Q: An exposed phenylalanine stands out among the strands at this site on an SSI family serine proteinase inhibitor from Streptomyces. The binder is a nanobody.

The target sequence is MSIRYARAARSVPFLATTAAALAISMATPAMAAAPPGPSADLGILVFHGDDIRQYGLECAPDGGSHPDAGTACDQLRKVDGNLLTLRPGSHPACQKPETDPVDVEIMGRWNGMITVFNERYPNPKCAEVSAGLVVPVH

The starting nanobody is QVQLQESGGGLVQPGGSLRLSCAASGTIFSLLPMGWYRQAPGKERELVASITSEGRTRYAESVEGRFTISRDNVKNTLYLQMNSLKPEDTAMYYCRDLFFGSWGQGTQVTVSS

A model of the two together, with the target as the first chain:
Amino acid sequence: MSIRYARAARSVPFLATTAAALAISMATPAMAAAPPGPSADLGILVFHGDDIRQYGLECAPDGGSHPDAGTACDQLRKVDGNLLTLRPGSHPACQKPETDPVDVEIMGRWNGMITVFNERYPNPKCAEVSAGLVVPVH
Amino acid sequence: QVQLQESGGGLVQPGGSLRLSCAASGTIFSLLPMGWYRQAPGKERELVASITSEGRTRYAESVEGRFTISRDNVKNTLYLQMNSLKPEDTAMYYCRDLFFGSWGQGTQVTVSS
């Protein structure tokens, strides 16, 4: 009672030492890559009646306390951070008397550049149609 | 970030006036929207007045016509002129940087009846 299986160990020692890899691995600590696209860090203030609402908007990566940073950042990327595109236009809501004004103030950085915006809208509907993708208006 | 210091509070008779000041340092004051808040004993802190970086003002209904918020961007100072003071205006008054959310330590206003 003894069955001996002699298995020839065909071990190919794939212990090819990569000493060059050790030298490369000491070259630098990995730095975080810059996020893709223009970065932004914007503060948004909305003044309406006795209420002041504040939002932080970050882009690349999209985030902050803004309720829909992805949509806001996509809109800003389309205009390369040109906040003048948020001004009242020809929409009928913006042609009404200033009876329920909304003030909006934006400040921060877009692509490293200081960016500011200050506008008064005659009513919340005008603010919504002009800037609502970027500025949360209630 | 921004440091805020209020002054100008005190004891005043009903119908009197006070001018509060808030000195700002540590950032570019002219870019900051600013506000005055007050807190009476046992009440929540409430907005009294606000001013945008471009000088647009808003007031709580209870103080409109009596209080005036203003700013001096050369002196980096926020003001609250309070006229026709009433006992219900008695509170600790705070200035606030509305952009970064910094508060001053407050100045007491007491209107004795």
């Amino acid at each position: 009672m003894s069955i001996r299986y002699a298995r020839a160990a065909r071990s190919v020692p794939f212990l090819a030492t990569t000493a060059a890899a050790l030298a490369i691995s000491m070259a630098t600590p990995a730095m975080a890559a810059a996020p893709p696209g223009p970065s932004a860090d914007l503060g948004i203030l909305v003044f309406h009646g006795d209420d002041i609402r504040q939002y932080g908007l970050e882009c690349a990566p999209d985030g902050g306390s803004h309720p829909d940073a992805g949509t806001a950042c996509d809109q800003l990327r389309k205009v390369d951070g040109n906040l003048l595109t948020l001004r009242p236009g020809s929409h009928p809501a913006c042609q009404k008397p200033e009876t329920d004004p909304v003030d909006v103030e934006i400040m921060g950085r877009w692509n490293g550049m200081i960016t500011v915006f200050n506008e008064r809208y005659p009513n919340p509907k005008c603010a919504e149609v002009s800037a609502g993708l970027v500025v949360p208006v209630h | 970030q921004v440091q805020l210091q209020e002054s100008g509070g005190g004891l005043v008779q009903p119908g009197g006036s006070l001018r509060l000041s808030c000195a700002a340092s540590g950032t570019i004051f002219s870019l900051l929207p600013m506000g005055w808040y007050r807190q009476a004993p046992g009440k929540e802190r409430e907005l009294v007045a606000s001013i945008t970086s471009e000088g647009r003002t808003r007031y709580a209904e209870s103080v409109e016509g009596r209080f005036t918020i203003s700013r001096d961007n050369v002196k980096n100072t926020l003001y609250l002129q309070m006229n026709s003071l009433k006992p219900e205006d008695t509170a600790m008054y705070y200035c606030r940087d509305l952009f970064f959310g910094s508060w001053g330590q407050g100045t007491q206003v007491t209107v004795s009846s």

How do the two meet?

A: Every structure and outcome here is computed, and none is measured. Numbering runs sequentially along each chain, without an antibody scheme. That phenylalanine is the target's F47, and the binder surrounds it with P33 from CDR1, S50, T52 and R58 from CDR2, and L98 from CDR3. The binder's F99 lies on the target's G43, L45 and M107. On the polar side, the binder's S53 hydrogen bonds to the target's E105, and R58 forms a salt bridge with the target's D103.

Q: What does F100Y do in CDR3?

A: The modelled interface is about the same as in the parent, meaning the best design so far, so the edit is not kept. F100 has no stable contact, and tyrosine only grazes the target's M107. Elsewhere, the binder's R56 loses its hydrogen bond to the target's N118 at no evident cost.

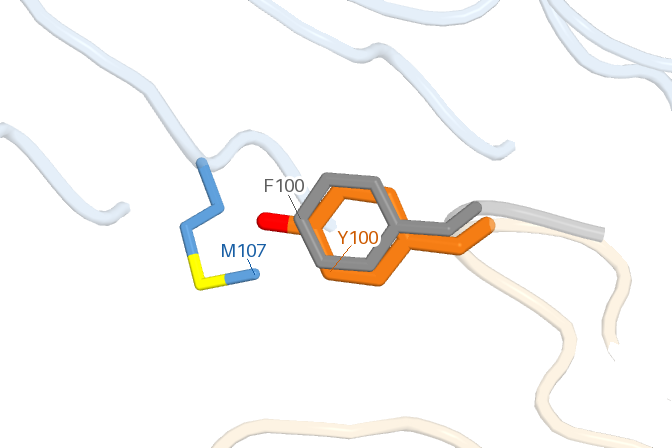
F100Y beside the target's M107, with the old side chain gray, the new one orange and target residues blue. Dashes in these pictures mark polar contacts in a single prediction; the text counts only contacts that most of the models share.

Q: What about L31S in CDR1 together with R58Y in CDR2?

A: The modelled interface deteriorates. L31 rests against the target's M107, which serine hardly reaches. R58, besides pairing with D103, lies against the target's F47 and H48 and hydrogen bonds to the backbone of G49 and P101. Tyrosine trades all this for packing against G49 and D50, and the binder's R56 loses its bond to N118. Either edit could be responsible.

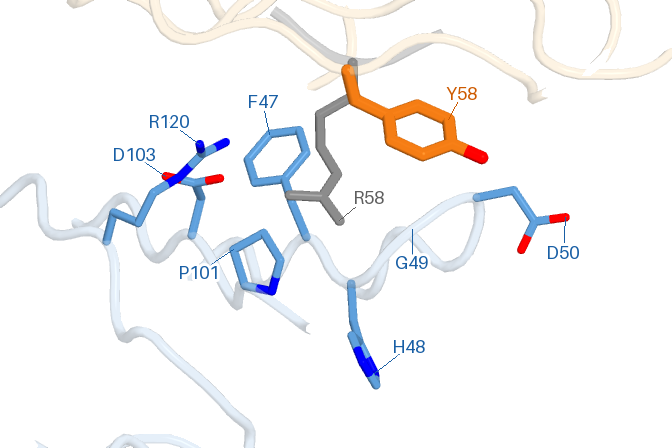
R58Y with the target's F47, H48, G49, D50 and D103.

Q: And F100L?

A: This variant leaves the modelled interface essentially unchanged, and the parent stays. Neither side chain settles against the target, although the binder's F99 gains contact with the target's E105. In this parent, position 100 seems not to need a ring.

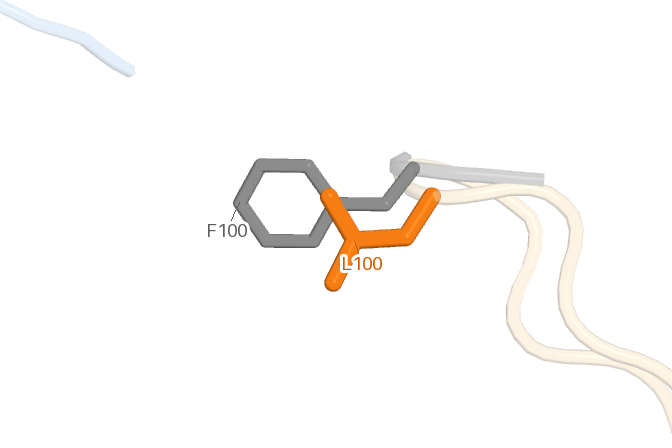
F100L, with no target residue near enough to be drawn.

Q: How does R58T fare?

A: The modelled interface deteriorates sharply. The prediction cannot place this variant reliably, so there are no new contacts to describe. Threonine is short and neutral, and presumably cannot replace arginine's reach to the target's D103 and nearby backbone.

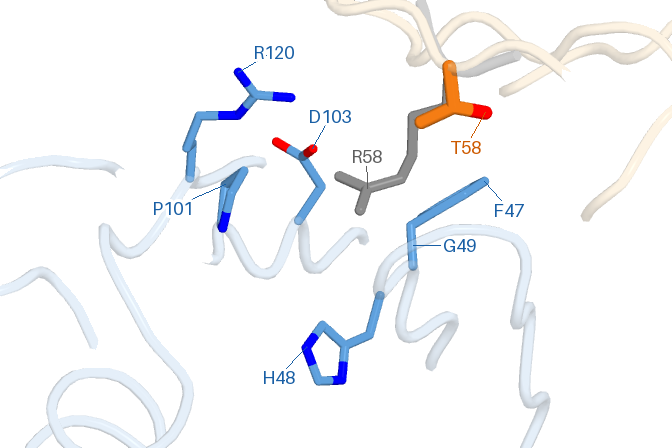
R58T with the target's F47, G49, P101 and D103.

Q: What happens with L98G in CDR3?

A: There is a large deterioration in the modelled interface. L98 sits against the target's F47 and I52, whereas the glycine variant has no dependable placement. Removing the side chain probably leaves a hydrophobic gap and may also loosen the loop.

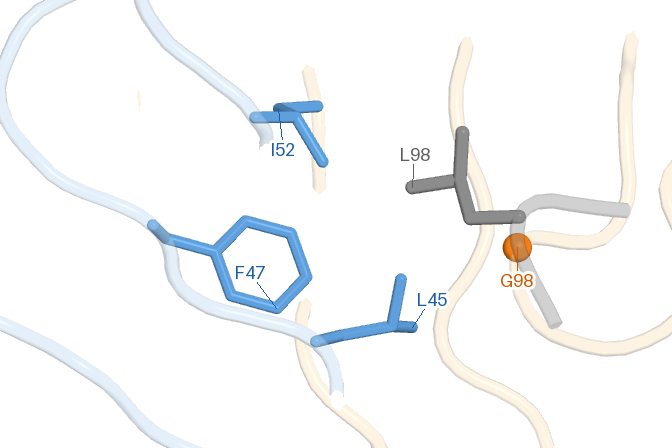
L98G with the target's L45, F47 and I52.

Q: What comes of pairing S53L and Y59N in CDR2?

A: Together they make the modelled interface deteriorate. Leucine keeps the backbone hydrogen bond to the target's E105 and packs against that residue, but lacks the hydroxyl through which serine also bonds to it. Position 59 only brushes the target's D50, before and after. The lost hydrogen bond is a plausible cause, though the edits are not separated.

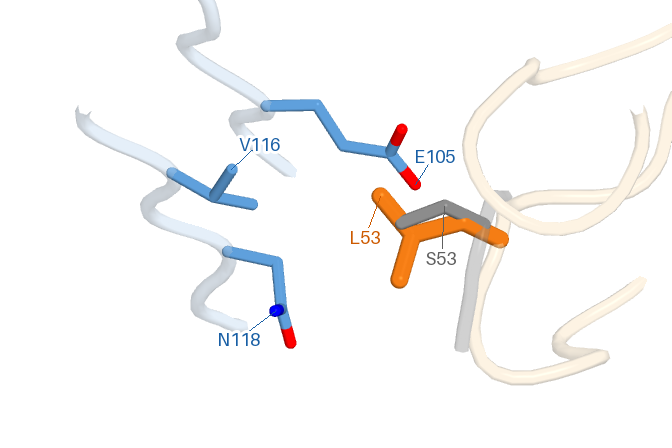
S53L with the target's E105, V116 and N118.

Q: What does R58I give?

A: A severe deterioration of the modelled interface, with no trustworthy binding arrangement. Isoleucine could in principle pack near the target's F47, but its side chain offers neither charge nor hydrogen bond donors. Hydrophobic bulk apparently cannot stand in for arginine's polar network.

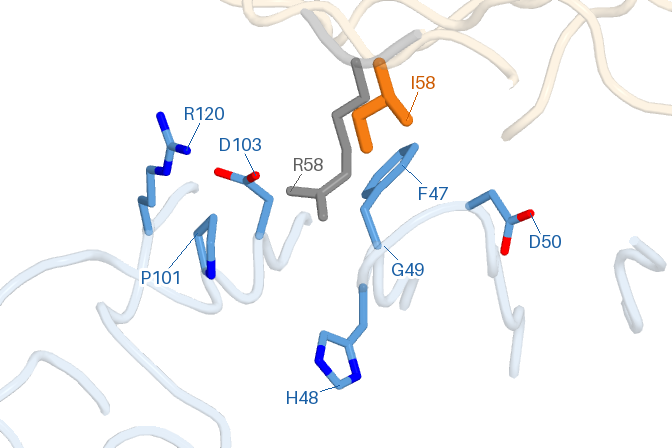
R58I with the target's F47, H48, G49 and D103.

Q: And S50T combined with R56I, both in CDR2?

A: The modelled interface deteriorates greatly, and the binder's position becomes uncertain. In the parent, S50 touches the target's F47, while R56 hydrogen bonds to the target's N118 and lies against its similarly charged R120. Isoleucine removes that possible repulsion along with the capacity to bond, and threonine's extra methyl may crowd F47. The blame cannot be assigned to either alone.

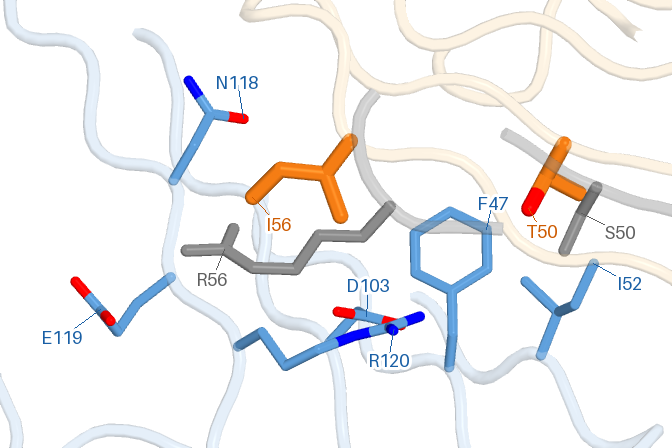
R56I and S50T with the target's F47, I52, N118 and R120.

Q: What about S53Y?

A: Here the modelled interface deteriorates steeply, leaving no reliable complex to inspect. Tyrosine has a hydroxyl, but holds it much farther out than the serine that bonds to the target's E105. Taken with the leucine variant, this suggests that position 53 suits a small polar residue.

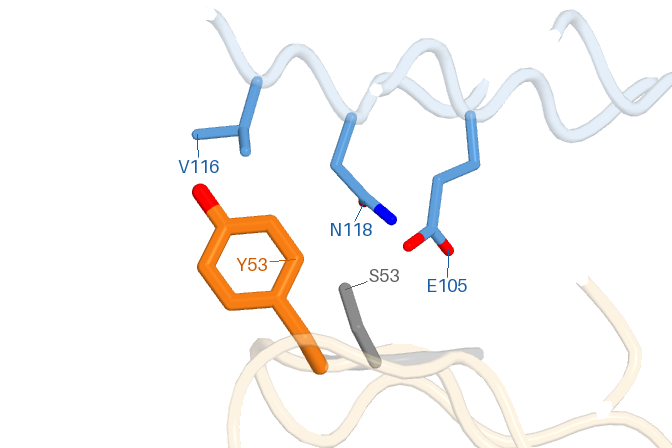
S53Y with the target's E105, V116 and N118.

Q: Next door, what does E54Y do?

A: The modelled interface holds about level, so the parent is retained. Glutamate and tyrosine both lean on the target's N118. The position appears to tolerate a ring and to have no need for negative charge.

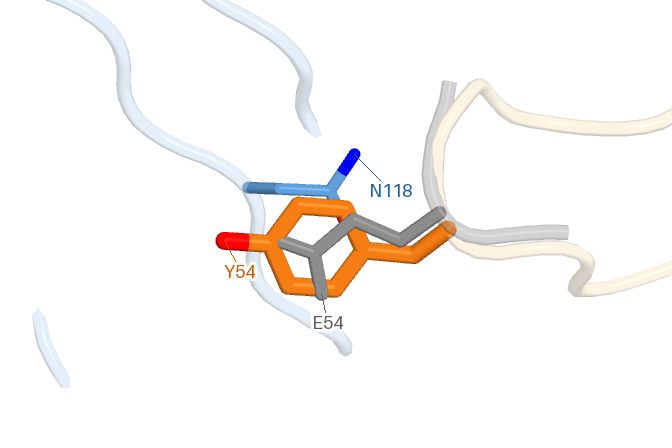
E54Y beside the target's N118.

Q: How does R58K turn out?

A: The modelled interface deteriorates drastically, and no credible placement emerges. Lysine keeps the positive charge but lacks arginine's flat guanidinium group, which donates hydrogen bonds in several directions. Given the other replacements, this parent likely depends on that shape to engage the target's D103 and backbone together.

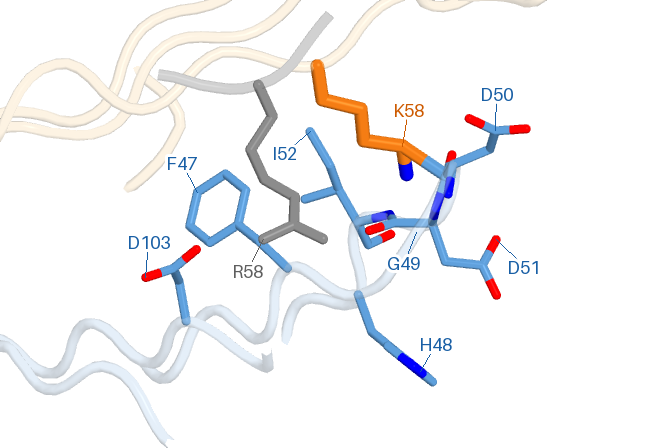
R58K with the target's F47, H48, G49 and D103.

Q: What about P33A in CDR1 with E54W in CDR2?

A: The modelled interface improves, and this variant becomes the parent. Proline presses against the target's L45, F47 and E105, which alanine only skims. Tryptophan contacts the target's N118, as glutamate does. Meanwhile the binder's L98 gains packing with L45 and its F99 with E105, while its R56 loses the bond to N118. A smaller residue 33 may let CDR3 settle closer, or tryptophan may cover N118 better, but neither edit is isolated.

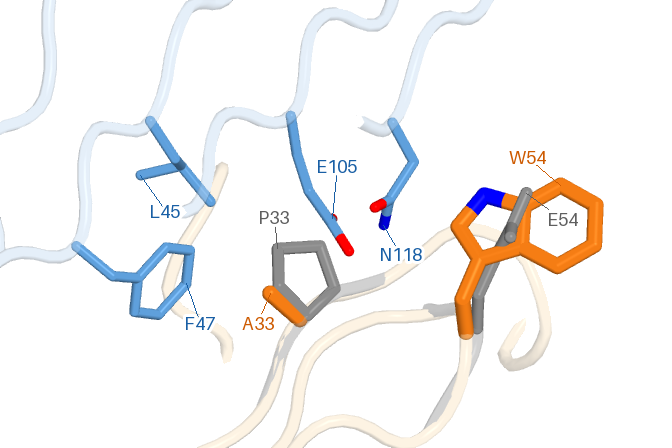
E54W and P33A with the target's L45, F47, E105 and N118.

Q: On that parent, what does F99Y do in CDR3?

A: It makes the modelled interface deteriorate. Both rings lie on the target's G43, L45, E105 and M107. Tyrosine adds a hydrogen bond to E105, but the backbone hydrogen bond to the target's Q54 disappears. Accommodating the hydroxyl may pull the loop out of position.

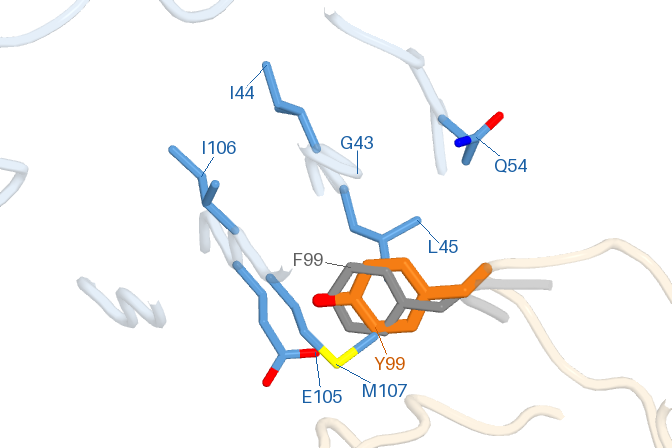
F99Y with the target's G43, L45, Q54, E105 and M107.

Q: And F99H?

A: With histidine the modelled interface improves, and the edit is carried forward. It keeps phenylalanine's packing and the Q54 bond, and also reaches the target's I106, so a smaller, more polar ring seems to fit better. Other binder residues adjust: L32 meets the target's M107, framework L47 moves from the target's I52 to I3, and R56 forms a salt bridge with D103. R58 gives up hydrogen bonds to the target's backbone at F47 and P101.

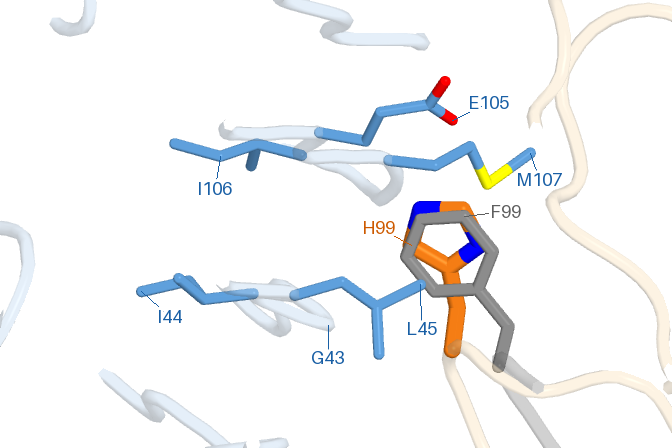
F99H with the target's G43, L45, E105, I106 and M107.

Q: What follows from L31I together with L98V?

A: The modelled interface deteriorates heavily, and the binder shifts on the target. L31 touches the target's M107 and V116, while isoleucine keeps only M107. In this parent, L98 contacts the target's I3 and L45 and makes a backbone hydrogen bond to Y5; valine contacts L45 and I52 and lacks that bond. Some earlier contacts return, but the binder's L32 leaves M107, its L47 leaves I3, and its S53 loses a bond to N118. Both edits move a branch closer to the backbone, which may spoil the fit at either position.

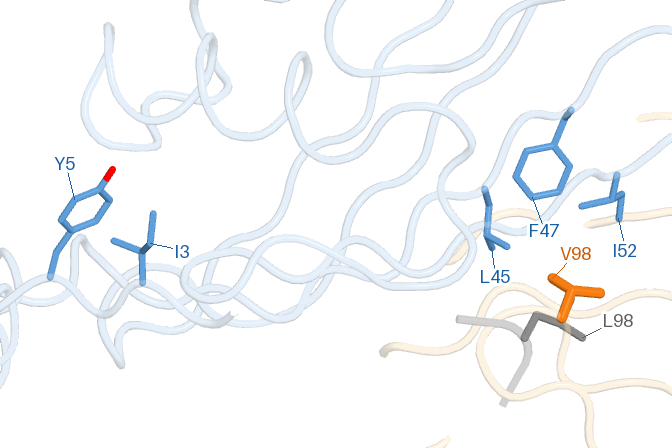
L98V with the target's I3, Y5, L45, F47 and I52.

Q: What does S50Y do in CDR2?

A: The modelled interface improves, making this variant the parent. Serine by now scarcely reaches the target's M1 and I52, whereas tyrosine packs against both and against F47, probably filling a hydrophobic space. The binder's I28 also gains contact with the target's I114. The improvement comes even though the binder's S53 loses its bond to N118, and R58 loses its F47 packing and D103 salt bridge.

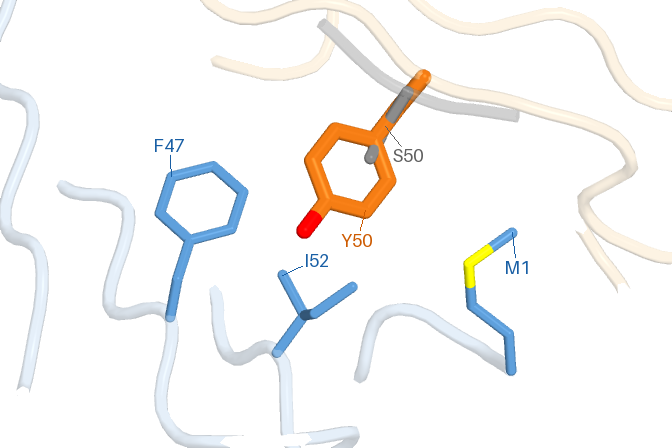
S50Y with the target's M1, F47 and I52.

Q: Which design is best overall?

A: The one carrying P33A, S50Y, E54W and F99H. Its modelled interface improves greatly on the start and is predicted with confidence.

Its sequence is QVQLQESGGGLVQPGGSLRLSCAASGTIFSLLAMGWYRQAPGKERELVAYITSWGRTRYAESVEGRFTISRDNVKNTLYLQMNSLKPEDTAMYYCRDLHFGSWGQGTQVTVSS

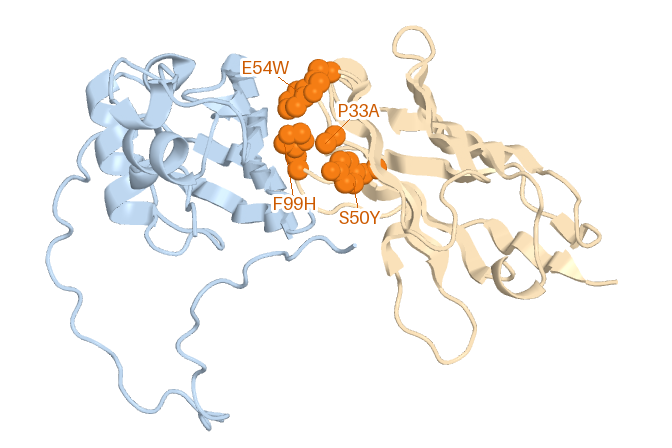
The whole final complex, with the target pale blue, the binder pale orange and the side chains changed by P33A, S50Y, E54W and F99H as orange spheres.

Q: What does this target want from a binder?

A: The predictions favor close coverage of its hydrophobic strand face and N-terminal residues. That means tyrosine at binder position 50 over the target's M1, F47 and I52, leucine at 98 against I3 and L45, and a compact histidine at 99 that preserves the backbone bond to Q54. The binder's L31, L32 and, in the final design, F100 gather around the target's M107. Alanine at 33 and tryptophan at 54 are favored as a pair.

For the target's acidic residues, the predictions favor a small hydrogen bonding serine at 53 facing E105, and an arginine facing D103. In the starting design that is R58, and every variant replacing it deteriorates. In the final design R56 holds the salt bridge, so the need for R58 may not carry over.

The predictions argue against bulk at 53, glycine at 98, tyrosine at 99, and the pairs L31I with L98V and S50T with R56I. Even chemically similar replacements can be costly on this surface, where side chain shape appears to matter alongside charge and hydrophobicity.